# Side-chain changes in a minibinder for arsenate reductase

The starting design is a 76-residue minibinder with three helices, modelled with its second helix lying against a group of loops on arsenate reductase.

Target sequence: MTAITIYHNPACGTSRNTLALIRNSGTEPTVILYLETPPSRDELKKLITDMGISVRALLRKNTEPYEQLGLAEDRFSDDELLDAMLAHPILINRPVVVTPLGTKLCRPSEVVLDILPDPQKGAFTKEDGEQVTDEHGNRISR

Starting design: QKLTPELLEEMKQALKYFIEKSIKHGDSEHELSFDYLFDDVLVYFHYYAGVILPLKEEKKARKELKKFYDEEMAKQ

The predicted pose of the binder on its target:
Amino acid sequence: MTAITIYHNPACGTSRNTLALIRNSGTEPTVILYLETPPSRDELKKLITDMGISVRALLRKNTEPYEQLGLAEDRFSDDELLDAMLAHPILINRPVVVTPLGTKLCRPSEVVLDILPDPQKGAFTKEDGEQVTDEHGNRISR
Amino acid sequence: QKLTPELLEEMKQALKYFIEKSIKHGDSEHELSFDYLFDDVLVYFHYYAGVILPLKEEKKARKELKKFYDEEMAKQ
């Protein structure tokens, strides 16, 4: 049994394609709608640590809080950026996927293929028509 | 909800703003890409204006905004 969690935003095409890639490997993940049920501070810190990125690297820039709070400025500690994300979950970039093989920010969606323990069950095509895997489940070189 | 001409124009203005910010701040090619910014526009209008487009309307928006994106990038 493979335990996979996706921090998902259904309004985001990348997030939807990532969820579909997980399902095309034969696993139904735990889906967390992080805008409605945001992670705790400890959960968010663990996700960032496990992704191997900086706190700032998880920030979404094209949001009103990012602009209104001046988060582009080089004057915020990691704790202050975490506080901003907890107060304004829209600042959390997506999707974040956790598997037994690792944790990644899956932008673009096919990054998730690097941490799925099971292969794709066949061809996968994104919602916009871009094909990601062939009929054998093998990633298509582009 | 339907992609009205008024909504499409608002989405274009948001996309233009995101392009201009990304260029000014020296964002990576990935962060400036159409696919990246289009997802940001969708989430922006969902979160701040309550806009939820069915997939058919979303695909229509994607096509129109891609055309607009290409025109704006040609100006840069």

From binder helix 2, Asp39 reaches the target's Cys12, Gly13 and Thr14, while Asp40 pairs with the target's Arg60 and Arg94. Helix 1 and the following loop lie near target Lys61, Asn62 and Glu67, and helix 3 meets target Arg16, Glu127 and Asp128.

Every structure and binding verdict here is a computed prediction, not a measurement. Each step compares one change with the baseline, the best design up to that point.

## His30Phe

Q: What would you expect His30Phe, in the binder's loop after helix 1, to do to binding strength?

A: Probably weaken it. His30 hydrogen-bonds to the backbone of target Arg107. Phenylalanine rests against target Arg107 and Pro108 but has no polar atoms to keep that bond. The new contact apparently cannot replace it, even with a salt bridge gained between binder Asp39 and target Arg107. His30 stays.

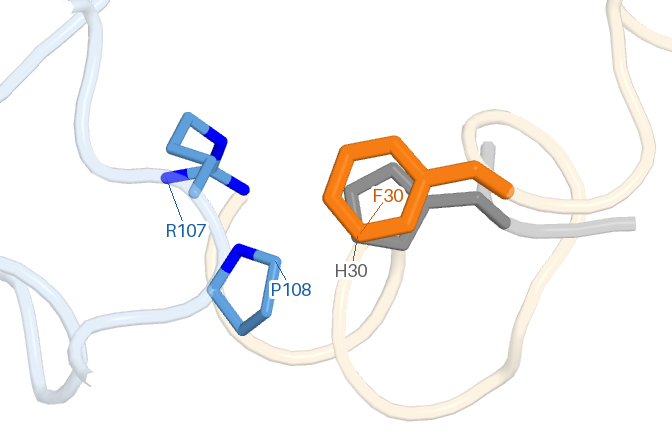
His30Phe, with the old side chain in gray, the new one in orange, and target Arg107 and Pro108 in blue. Throughout, dashed lines are the polar contacts of just the one model drawn; the text counts only contacts that most of the models share.

## Tyr48Pro

Q: Does Tyr48Pro, in binder helix 2, sacrifice binding strength?

A: Yes, predicted strength falls. Tyr48 lies against target Glu64 and hydrogen-bonds to its backbone. Proline makes no lasting contact, and binder Tyr44 also loses its bond to that glutamate. Lacking a backbone NH, proline may disturb the helix as well. The change is dropped.

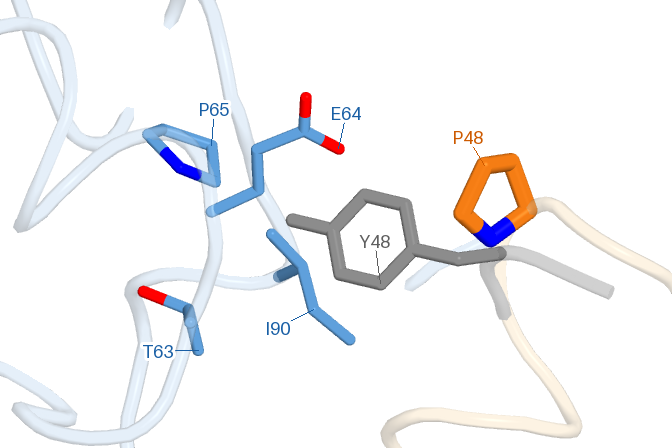
Tyr48Pro beside target Thr63, Glu64, Pro65 and Ile90.

## Tyr44Phe

Q: Could you assess whether Tyr44Phe, in helix 2, makes this a better or a worse binder?

A: A worse binder, by prediction. The change keeps the ring but removes the hydroxyl, so the hydrogen bond to target Glu64 goes, and phenylalanine only grazes target Asn62. This suggests that the polar tip is useful here, and Tyr44 is retained.

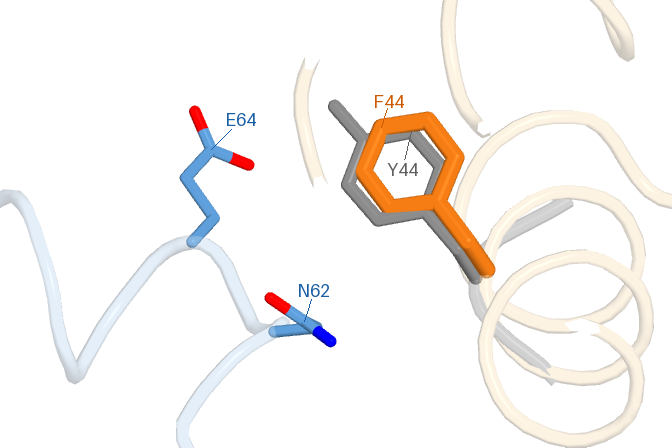
Tyr44Phe with target Asn62 and Glu64.

## Tyr47Gly

Q: What's the binding verdict on Tyr47Gly, in binder helix 2?

A: Unfavorable: much weaker predicted binding. Tyr47 covers the hydrophobic target residues Leu35 and Ile90. The glycine variant cannot be placed reliably on the target, so its contacts are unknown. Lost nonpolar packing and glycine's tendency to loosen helices are both plausible causes. The starting design remains the baseline.

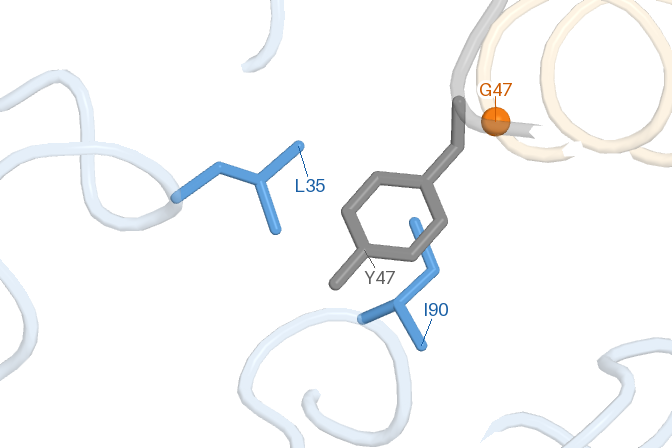
Tyr47Gly with target Leu35 and Ile90.

## Leu42Met

Q: What, if anything, would you expect Leu42Met, in binder helix 2, to do to binding?

A: Probably strengthen it a great deal. Leucine and methionine both only brush target Ala11, so the local contacts do not explain the gain. Elsewhere, binder Asp40 acquires a salt bridge with target Arg107. The flexible, unbranched methionine might let the helix settle differently, but that is conjecture. Leu42Met is carried forward into the baseline.

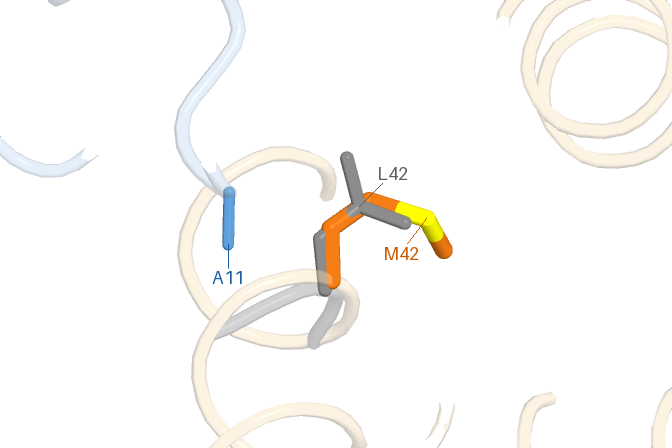
Leu42Met near target Ala11.

## Phe18Thr

Q: Does Phe18Thr, in binder helix 1, cost binding strength?

A: Yes, the predicted loss is large. Threonine still touches target Asn62, as phenylalanine does, but other contacts give way. Binder Lys21 loses its hydrogen bond to the backbone of target Lys61, and binder Asp40 loses a backbone hydrogen bond with target Arg60 and its packing against target Asn62. The large ring may brace this region in a way a small polar side chain cannot. Phe18 stays.

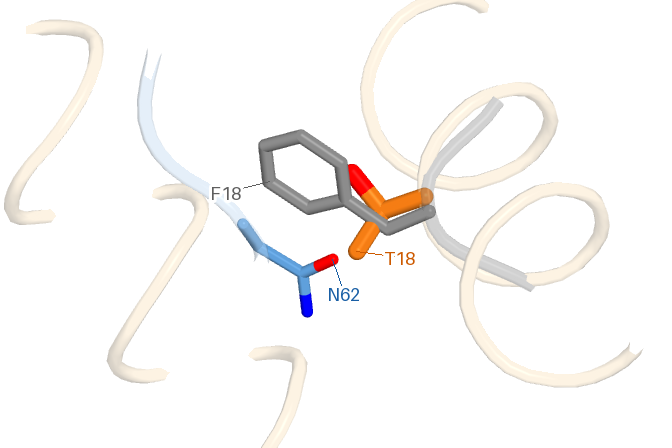
Phe18Thr beside target Asn62.

## Glu31Trp

Q: Would you judge the binder better or worse with Glu31Trp, in its loop after helix 1?

A: Much worse, according to the prediction. Glu31 forms a salt bridge with target Lys61, whereas tryptophan merely skims target Ala57. Hydrogen bonds also disappear from binder His30 and Tyr36 to target Arg107, and from binder Asp40 to target Arg60.

New contacts, from binder Asp27 to target Lys61 and binder Asp39 to target Arg107, do not compensate. Losing the charge probably hurts, and the added bulk may displace the loop. The change is set aside.

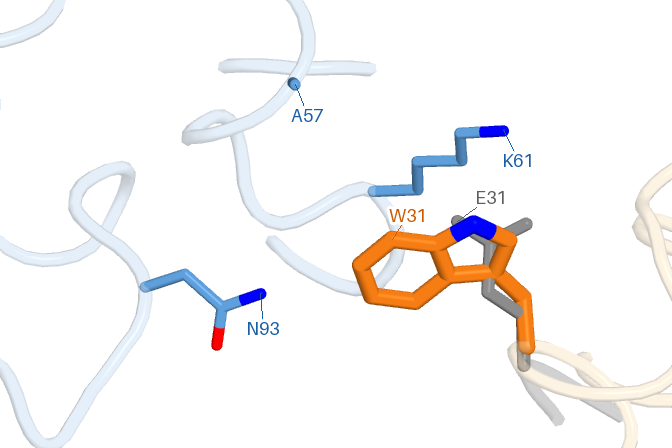
Glu31Trp with target Ala57, Lys61 and Asn93.

## Glu31Val

Q: What's the binding verdict on Glu31Val, at the same binder position?

A: Unfavorable: weaker modelled binding. Valine gives up the salt bridge to target Lys61 and finds no steady partner. Contacts elsewhere shift much as with tryptophan, except that binder His30 keeps its bond and binder Lys21 loses a salt bridge with target Glu67. Two very different uncharged replacements both fall short, which points to the negative charge as important. Glu31 is kept.

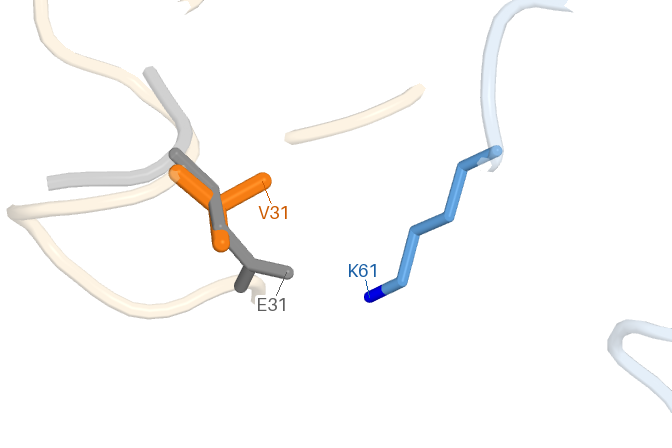
Glu31Val near target Lys61.

## Phe18Lys

Q: How would you expect Phe18Lys, in binder helix 1, to affect binding?

A: It probably weakens it greatly. Phe18 sits against target Asn62, but the lysine variant yields no trustworthy arrangement of the complex to compare. Taken with threonine, the result suggests a need for aromatic or hydrophobic bulk that a long, charged side chain does not meet. The baseline is unchanged.

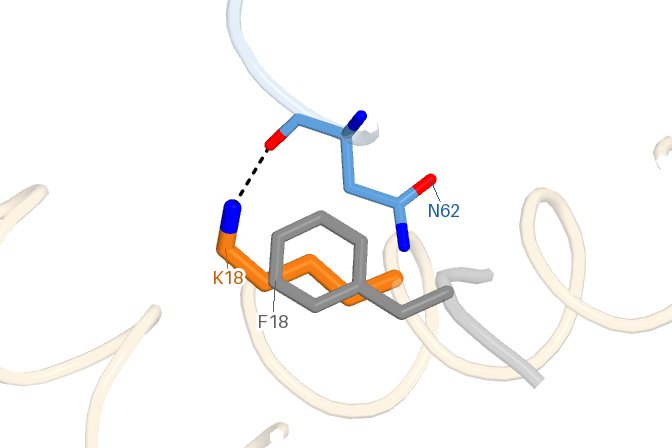
Phe18Lys with target Asn62.

## His25Arg

Q: Does His25Arg, in binder helix 1, sacrifice binding strength?

A: No, predicted strength improves. Histidine hardly reaches target Ala72, while the longer arginine lies along target Lys61 and hydrogen-bonds to target Asn62. That reach seems to outweigh the hydrogen bonds lost by binder Lys21, Tyr36 and Asp40. Binder Asp39 also gains a salt bridge with target Arg107, but this appears in weaker variants too and is unlikely to be the whole explanation. His25Arg joins Leu42Met in the baseline.

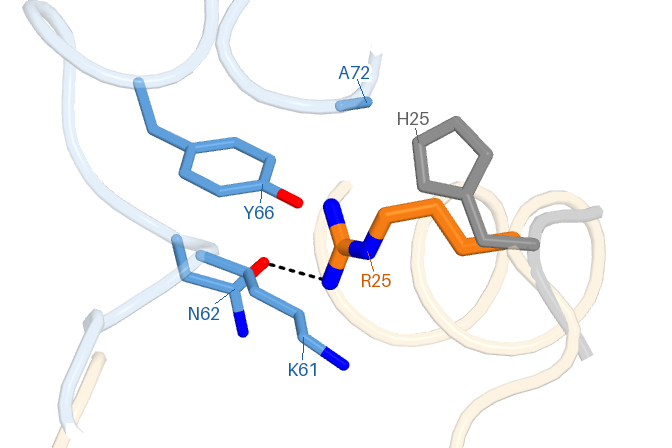
His25Arg among target Lys61, Asn62, Tyr66 and Ala72.

## Lys56Glu

Q: Could you assess whether Lys56Glu, in helix 3, gives a better or a worse binder?

A: Neither; it is predicted to stay comparable. Neither side chain holds a contact with the target, which is probably why even a charge reversal matters so little. The baseline keeps Lys56.

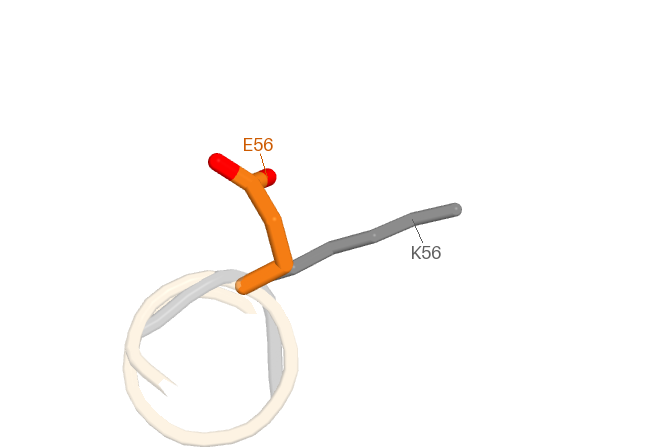
Lys56Glu, with no target residue close enough to be drawn.

## Tyr47Leu

Q: What's the binding verdict on Tyr47Leu, in binder helix 2?

A: Indifferent: no real difference is predicted. Leucine keeps tyrosine's contact with target Ile90 but not the one with target Leu35. Set beside the glycine result, this suggests that a substantial hydrophobic, helix-friendly side chain is enough, even without a ring. The change is not carried forward.

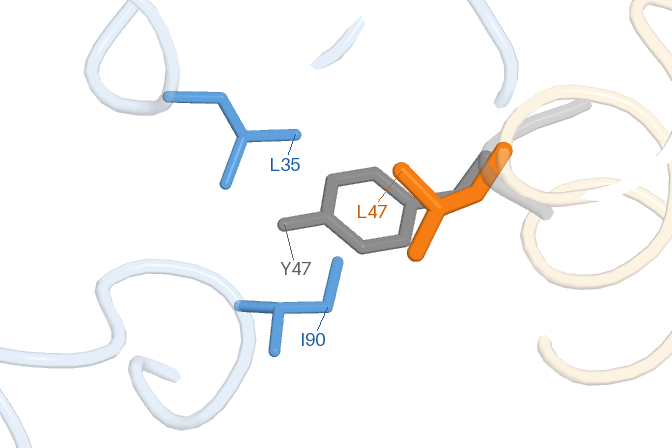
Tyr47Leu beside target Leu35 and Ile90.

## Tyr17Lys

Q: What would you expect Tyr17Lys, in binder helix 1, to do to binding strength?

A: Probably nothing. Tyr17 leans on target Glu67 and hydrogen-bonds to it. Lysine makes no stable contact despite its complementary charge. Binder Lys21, one turn along, now packs against that glutamate and may offset the loss. Tyr17 remains.

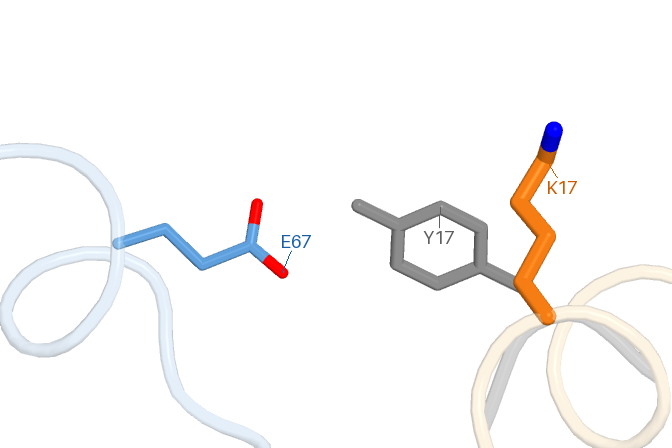
Tyr17Lys near target Glu67.

## Arg62Lys

Q: Does Arg62Lys, in binder helix 3, give up any binding strength?

A: No, predicted strength is preserved. Arginine both presses against target Asp128 and forms a salt bridge with it, while lysine keeps only the salt bridge. The positive charge therefore seems more relevant than the exact shape. The baseline retains Arg62.

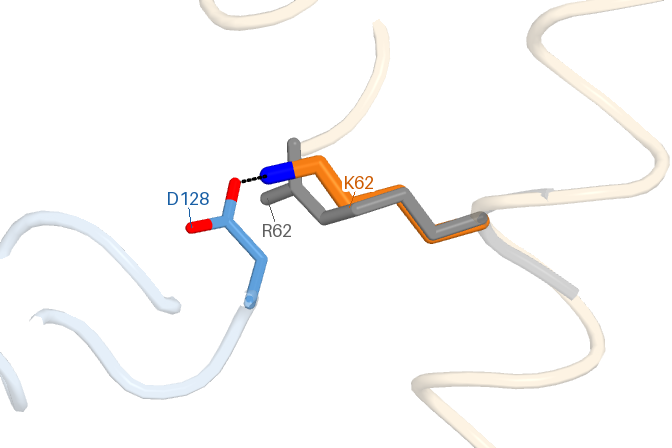
Arg62Lys with target Asp128.

## Tyr47Phe

Q: Does Tyr47Phe, in helix 2, turn this into a better or a worse binder?

A: Neither; modelled binding stays comparable. Phenylalanine covers target Leu35 and Ile90 just as tyrosine does. The hydroxyl appears dispensable against these nonpolar residues, unlike at binder position 44, where it has an acidic partner in the starting design. Tyr47 stays.

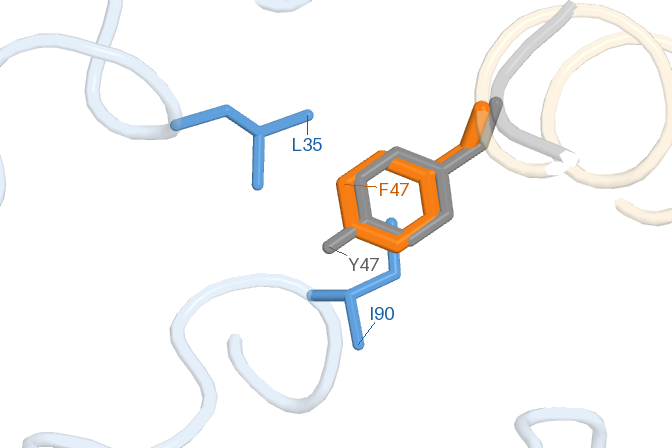
Tyr47Phe alongside target Leu35 and Ile90.

## Asp27Gln

Q: What's the binding verdict on Asp27Gln, in the binder's loop after helix 1?

A: Indifferent: predicted binding is about the same. The salt bridge with target Lys61 becomes a simple packing contact, and binder Tyr17 stops packing against target Glu67. In exchange, binder Ser22 hydrogen-bonds to target Asn62, and binder Arg25 bonds to the backbone of target Lys61 and pairs with target Glu67. These gains and losses may cancel. The baseline keeps Asp27.

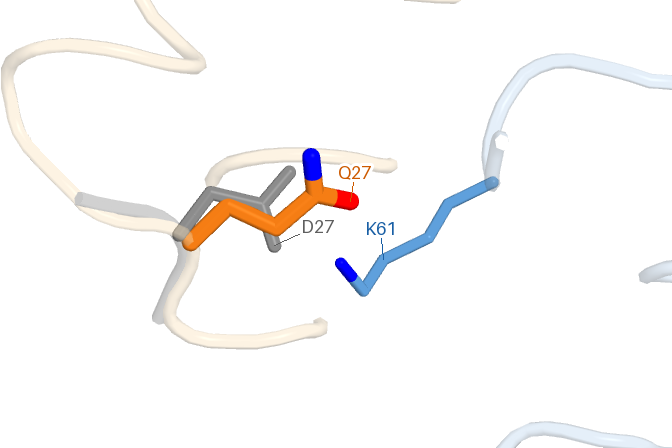
Asp27Gln beside target Lys61.

## Leu42Met + His25Arg

The best design in the series carries Leu42Met + His25Arg. It is predicted to bind far better than the starting design, and its interface is modelled with confidence.

Final design: QKLTPELLEEMKQALKYFIEKSIKRGDSEHELSFDYLFDDVMVYFHYYAGVILPLKEEKKARKELKKFYDEEMAKQ

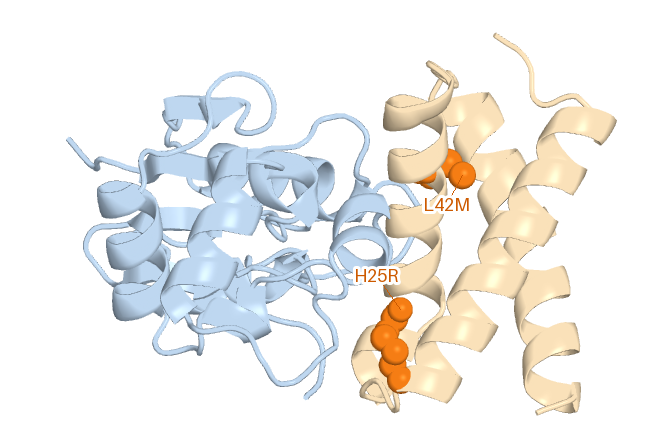
The whole final complex, with the target in pale blue, the binder in pale orange, and the side chains changed by Leu42Met + His25Arg as orange spheres.

## What this target wants from a binder

The predictions favor a central helix that offers acidic side chains to the target's polar and basic loops. Binder Asp39 meets target Gly13, Thr14 and Arg107, and binder Asp40 meets target Arg60, Asn62 and Arg94. Neither aspartate is varied, so their importance is inferred from contacts alone.

On the same helix, the predictions favor methionine over leucine at position 42, for unclear reasons, and a sizeable hydrophobic residue at 47, where tyrosine, phenylalanine and leucine all serve. Tyrosine is preferred to the replacements tried at 44 and 48, although the final model retains only the packing of binder Tyr48 against target Glu64.

Around target Lys61 and Asn62, the favored binder has phenylalanine's bulk at 18, arginine's reach at 25 and a negative charge at 31. Histidine at 30 supplies a hydrogen bond to the backbone of target Arg107. Binder positions 17, 27 and 56 tolerate the changes tried, and either arginine or lysine suits binder position 62.

The predictions argue against glycine at 47 or proline at 48 in the binding helix, small polar or charged replacements at 18, and nonpolar substitutes for the binder's polar groups at 30, 31 and 44.